# Nanobody design review: leucine rich repeat-containing protein

The target was a leucine rich repeat-containing protein from Ruminococcus albus.

Target sequence: MPSSLRELSAGAFANTSIKEIELPEGMTKIDDFAFAFSYQLEKVTLPDSIEEIDEGAFYSCPKLKEINVPEGLKKIRSNAFVKSGLSDEQKQAFFDKAEEVK

Starting nanobody, numbered sequentially along the chain: QVKLEESGGGLVQAGRSLRLSCAASEHTSSIWEMGWFRQAPGKERESVAVILRRGGIASYADSVKGRFTISRDNAKKTLYLQMNSLKPEDTAVYYCAAITGGSDDFDSWGQGTQVTVSS

All structures and effects described here were predicted by a structural model, and none was verified by measurement.

## CDR2 and CDR1 at the aromatic patch and its acidic edge

The L52F mutation replaced a CDR2 leucine that lay against the target's Phe33, Phe37 and Tyr59. Introduced into the starting design, it produced a large loss in predicted binding. The mutant could not be placed reliably on the target, perhaps because another ring did not fit among those aromatics.

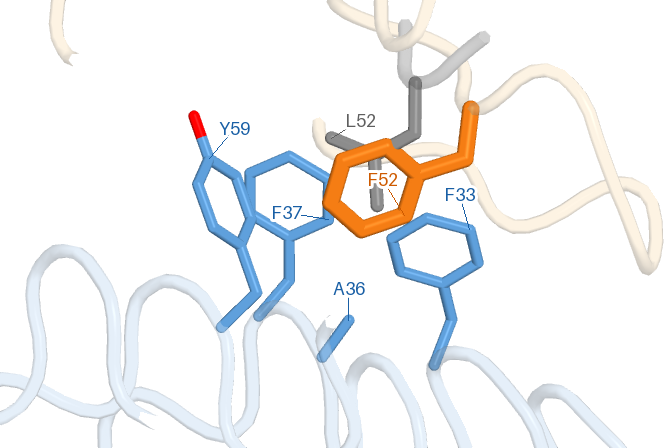
L52F is shown with target Phe33, Ala36, Phe37 and Tyr59, with the old side chain gray, the new one orange and the target's residues blue. Each close-up shows one of several predicted models, with close polar atoms joined by dashes; the discussion ignores those that don't recur across predictions.

R53K and A58M changed two CDR2 residues: Arg53 formed a salt bridge with target Glu55, and the Ala58 backbone hydrogen-bonded to target Asn15. Incorporating both left modelled affinity about the same, and neither was kept. Both contacts survived, plausibly because lysine preserved the charge and a backbone bond needs no particular side chain.

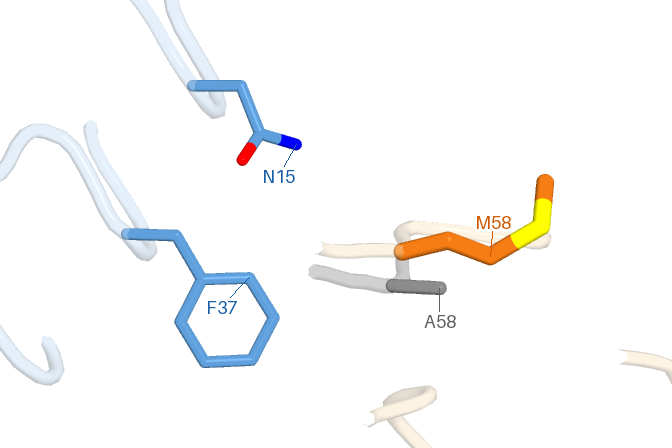
A58M is shown with target Asn15 and Phe37.

The next mutant paired E33Y with R53K. In CDR1, Glu33 touched the target's Phe37, hydrogen-bonded to its Tyr59 and formed a salt bridge with its Lys83, while binder Arg53 paired with target Glu55. Predicted binding after these mutations was far weaker, and no dependable complex emerged. Since R53K had been tolerated alongside A58M, the bulky, uncharged tyrosine was the likelier cause.

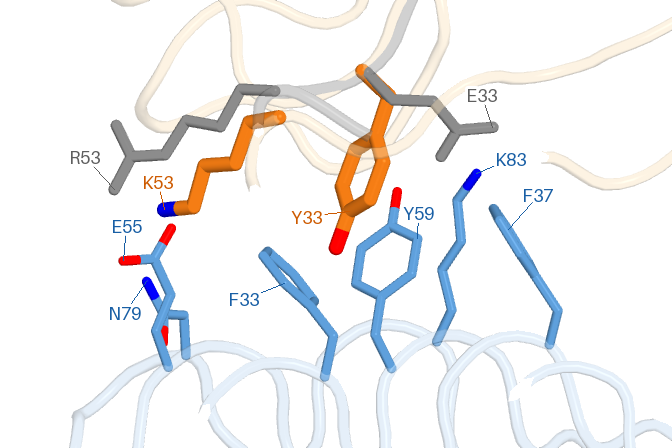
E33Y and R53K are laid onto the earlier design's pose, near target Phe37, Glu55, Tyr59 and Lys83.

The binder was then changed by R53N and I57L, at the arginine paired with target Glu55 and a CDR2 isoleucine resting on target Phe33 and Phe37. No net effect on computed binding followed, and the pair was set aside. Asn53 made no lasting contact, and Leu57 lay against target Ala14 and Phe37. The salt bridge seemed dispensable, although new contacts elsewhere, including binder Ile99 against target Lys83, may have compensated.

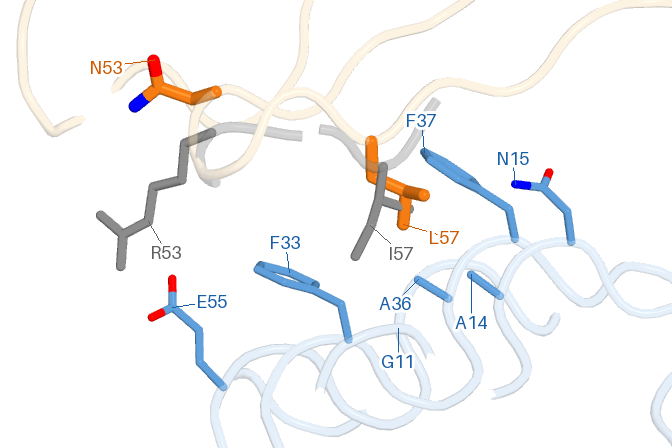
R53N and I57L are shown with target Ala14, Phe33, Phe37 and Glu55.

R54M replaced a CDR2 arginine that formed salt bridges with the target's Asp32 and Glu55 and touched its Phe33. In the working design, it produced no net change in predicted binding and was not retained. Methionine lay against target Asp32 and Phe33, so packing may have offset the lost charge pairing.

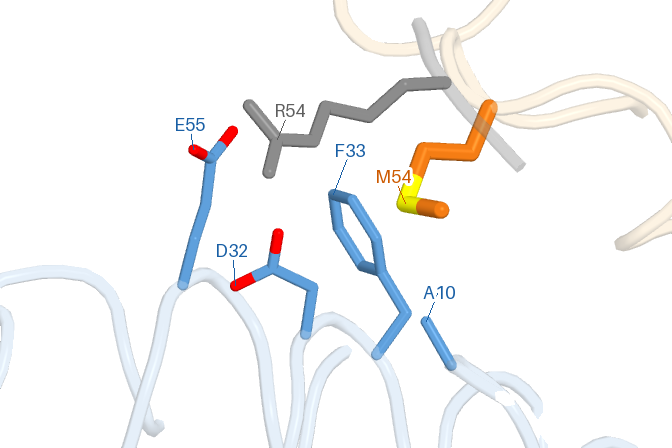
R54M is shown with target Ala10, Asp32, Phe33 and Glu55.

L52S returned to the leucine among target Phe33, Phe37 and Tyr59. Incorporating it sharply reduced modelled affinity and left the binding orientation uncertain. A small polar serine probably could not supply the nonpolar surface those rings needed.

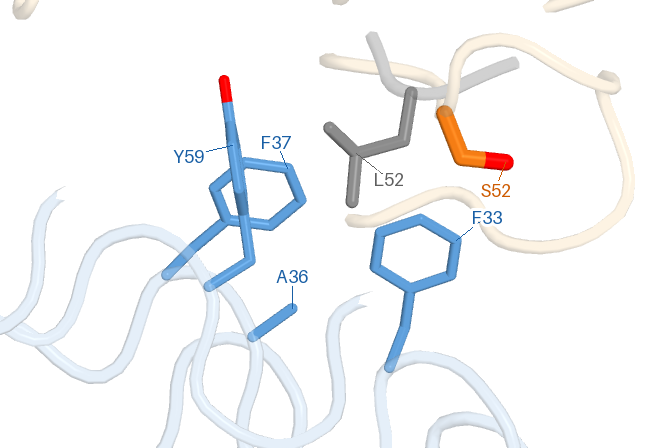
L52S is shown with target Phe33, Ala36, Phe37 and Tyr59.

G55V added a side chain at a CDR2 glycine that had no consistent contact with the target. Predicted binding afterward was stronger, and this mutant became the working design. Val55 rested on target Phe33, and covering that ring likely explained the gain. Binder Ile57 also reached target Ala14 and binder Ser59 hydrogen-bonded to target Asn15, while Trp32 in CDR1 lost contact with target Phe33, Glu55 and Gly56.

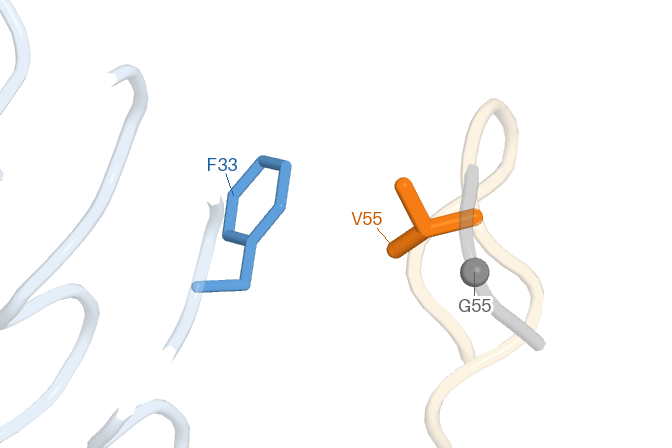
G55V is shown with target Phe33.

## The ends of CDR2 beside target Asn15, Phe37 and Tyr39

The binder was changed by S59D, at a serine that hydrogen-bonded to the target's Asn15 and Tyr39 and touched its Phe37. Computed binding was impaired. Aspartate kept these contacts and added packing against Tyr39, so the contacts did not explain the loss. Partly burying a charge was one possible cost.

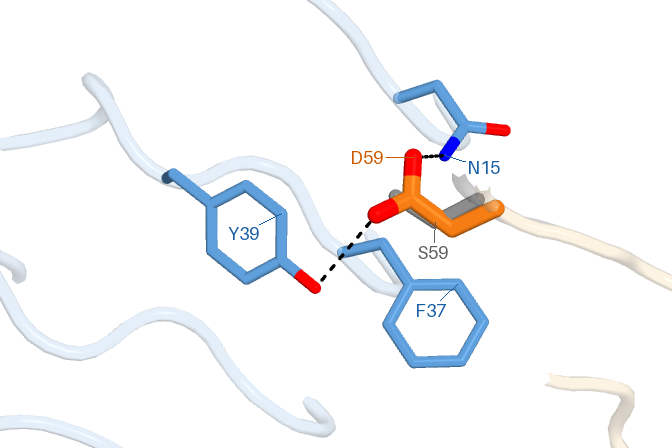
S59D is shown with target Asn15, Phe37 and Tyr39.

V50T altered a valine seated against target Phe37. Introduced into the working design, it produced a loss in predicted binding. Threonine only grazed the ring, and binder Ser59 lost its hydrogen bond to target Asn15. Because valine and threonine are similar in shape, the added polarity was probably responsible.

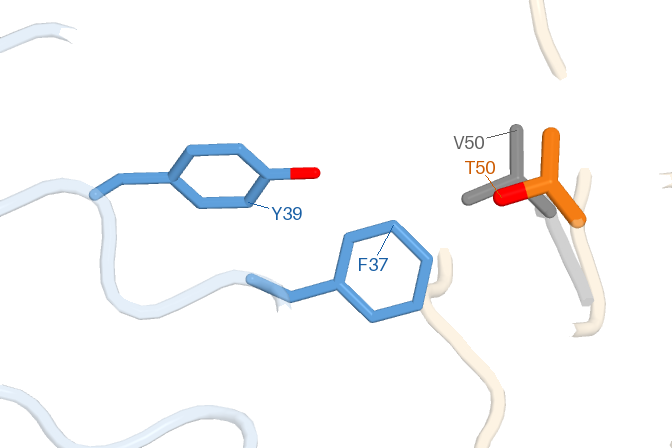
V50T is shown with target Phe37 and Tyr39.

S59Q lengthened the serine lying among target Asn15, Phe37 and Tyr39. Incorporating it reduced modelled affinity. Glutamine leaned on the rings but lost the serine's hydrogen bonds, and may have been too long to sit comfortably there.

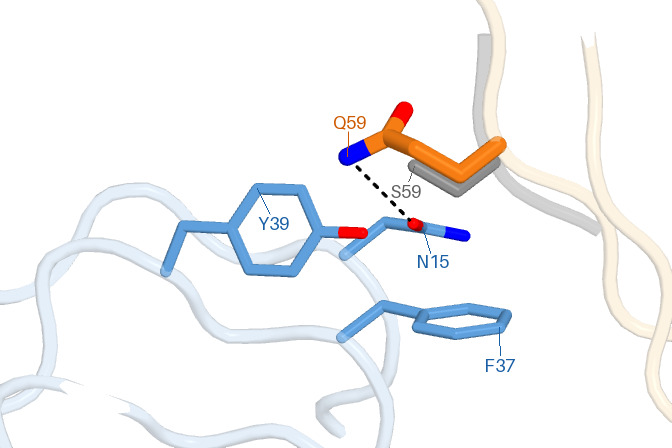
S59Q is shown with target Asn15, Phe37 and Tyr39.

## CDR2 from target Asp32 across to Tyr39

L52P put proline in place of the leucine touching target Phe33, Phe37 and Tyr59. Predicted binding after this mutation was far weaker, with no trustworthy arrangement of the complex. Proline likely removed the leucine's close fit and may also have distorted the loop.

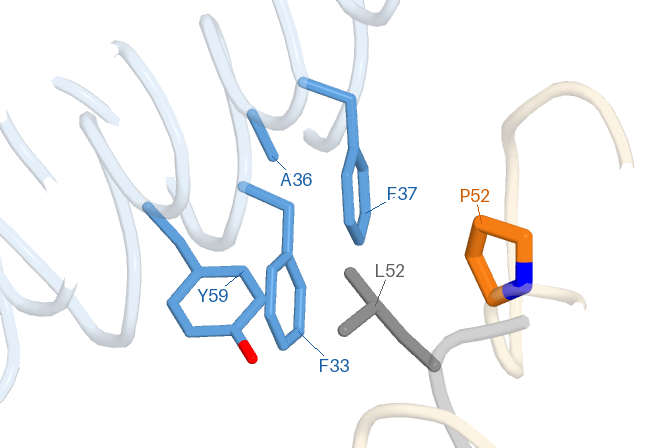
L52P is shown with target Phe33, Ala36, Phe37 and Tyr59.

The binder was next changed by R54E and S59D. Its Arg54 had paired with target Asp32 and Glu55, and its Ser59 had hydrogen-bonded to target Asn15 and Tyr39. A large impairment in computed binding followed. Asp59 kept those bonds, but Glu54 held no stable contact, and the binder's Ala58 backbone released target Asn15. The loss exceeded that from S59D alone, suggesting that the target's acidic edge repelled the glutamate.

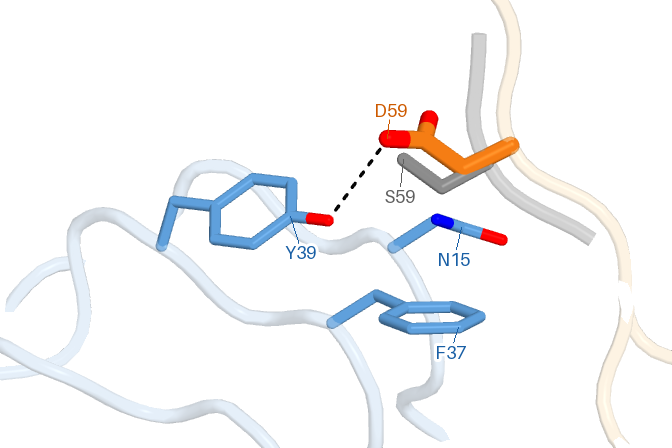
S59D is shown with target Asn15, Phe37 and Tyr39.

V55R replaced the valine resting on target Phe33. Placed in the working design, it produced a loss in predicted binding. Arginine left the ring, touching target Ala10 and forming a salt bridge with target Asp32. That charge pair was apparently worth less than nonpolar contact with Phe33.

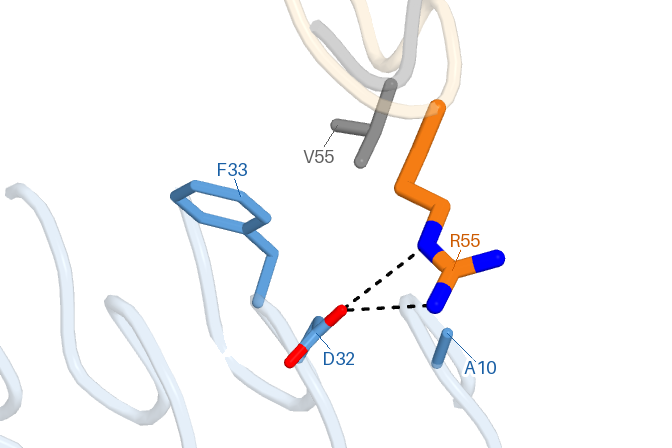
V55R is shown with target Ala10, Asp32 and Phe33.

S59G removed the side chain that hydrogen-bonded to the target's Asn15 and Tyr39 and touched its Phe37. Incorporating it boosted modelled affinity, and it joined G55V in the working design. Glycine only brushed those residues. Binder Trp32 left target Asn79 to lie against target Phe33 and Tyr59, hydrogen-bonding to the latter, while binder Arg54 and Ile57 lost target Asp32 and Ala14, respectively. Less bulk may have let the binder settle better, consistent with the losses from the larger aspartate and glutamine.

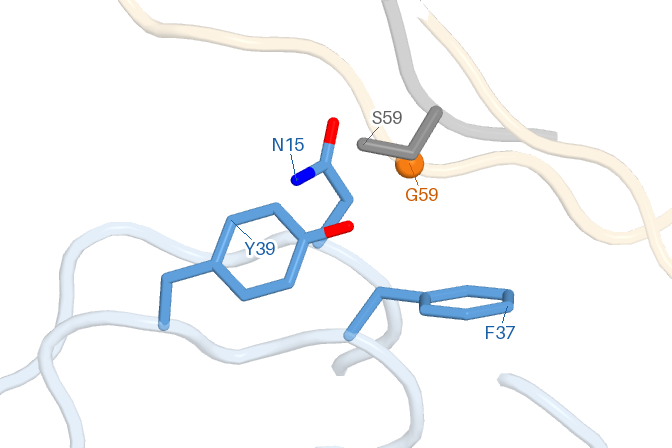
S59G is shown with target Asn15, Phe37 and Tyr39.

I57Q exchanged the isoleucine lying on target Phe33 and Phe37 for glutamine. Predicted binding afterward was far weaker, and the mutant found no well-defined position. Given that leucine had been tolerated alongside R53N, this site probably needed a hydrophobic side chain.

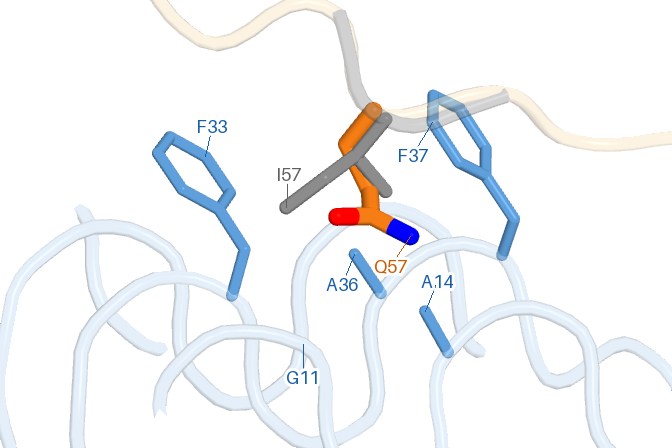
I57Q is shown with target Gly11, Ala14, Phe33, Ala36 and Phe37.

## CDR2 near target Asn15 and CDR3 near target Lys83

The binder was changed by A58I and D104Y. Its Ala58 by then only skimmed target Asn15 and Phe37, while Asp104 in CDR3 made a backbone hydrogen bond to target Lys83. Computed binding was enhanced, and both mutations were kept. Ile58 remained marginal, whereas Tyr104 retained the backbone bond, lay against target Tyr59, Asn79 and Val82, and hydrogen-bonded to that asparagine. Binder Asp62 gained a hydrogen bond to target Gln40, and binder Glu33 lost its salt bridge to target Lys83. The tyrosine's added surface offered a plausible explanation, but neither mutation was tested alone.

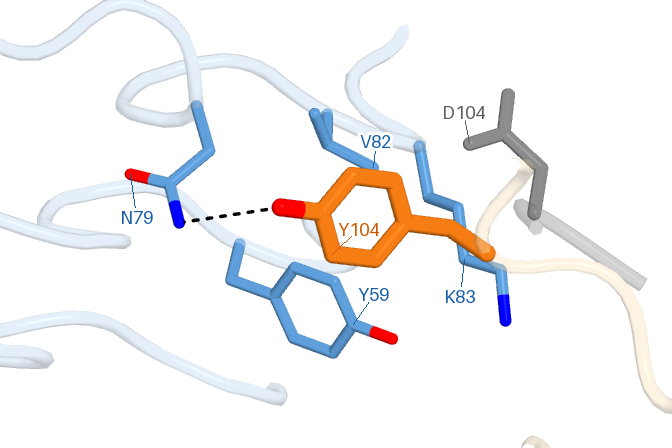
D104Y is shown with target Tyr59, Asn79, Val82 and Lys83.

## The whole interface

The best design carried G55V, A58I, S59G and D104Y, and was predicted to bind far better than the starting nanobody.

Final sequence: QVKLEESGGGLVQAGRSLRLSCAASEHTSSIWEMGWFRQAPGKERESVAVILRRVGIIGYADSVKGRFTISRDNAKKTLYLQMNSLKPEDTAVYYCAAITGGSYDFDSWGQGTQVTVSS

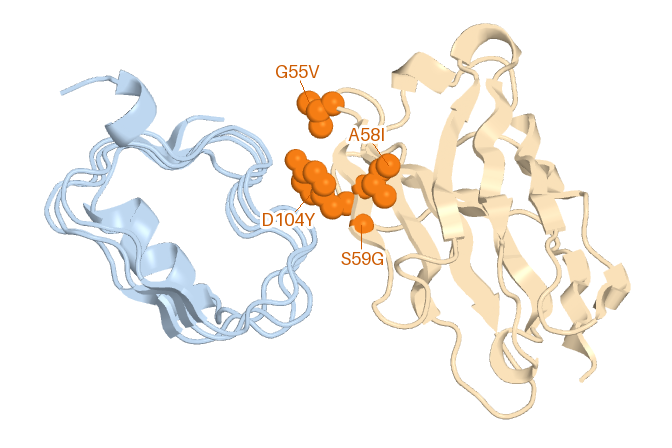
The final complex is shown with the target pale blue, the binder pale orange and the side chains that differ from the start as orange spheres.

The predictions favored a closely fitted, nonpolar cover over the target's Phe33, Phe37 and Tyr59. Binder Val50, Leu52, Val55 and Ile57 supplied aliphatic surface, with Leu52 tolerating none of the replacements tried, while binder Trp32 and Glu33 added packing and hydrogen bonds to target Tyr59. Around that core, the model preferred glycine at binder position 59 and, in combination with Ile58, tyrosine at 104. The binder's framework added hydrogen bonds from Tyr60, Asp62 and Lys65 to the target's polar rim of Asn15, Ser17 and Gln40. Binder positions 53, 54 and 58 appeared more permissive.

The predictions argued against polar side chains at binder positions 50, 52 and 57, a ring at 52, arginine at 55 and larger side chains at 59. Less directly, they also disfavored tyrosine at binder position 33 and a negative charge at 54, opposite the target's Asp32 and Glu55.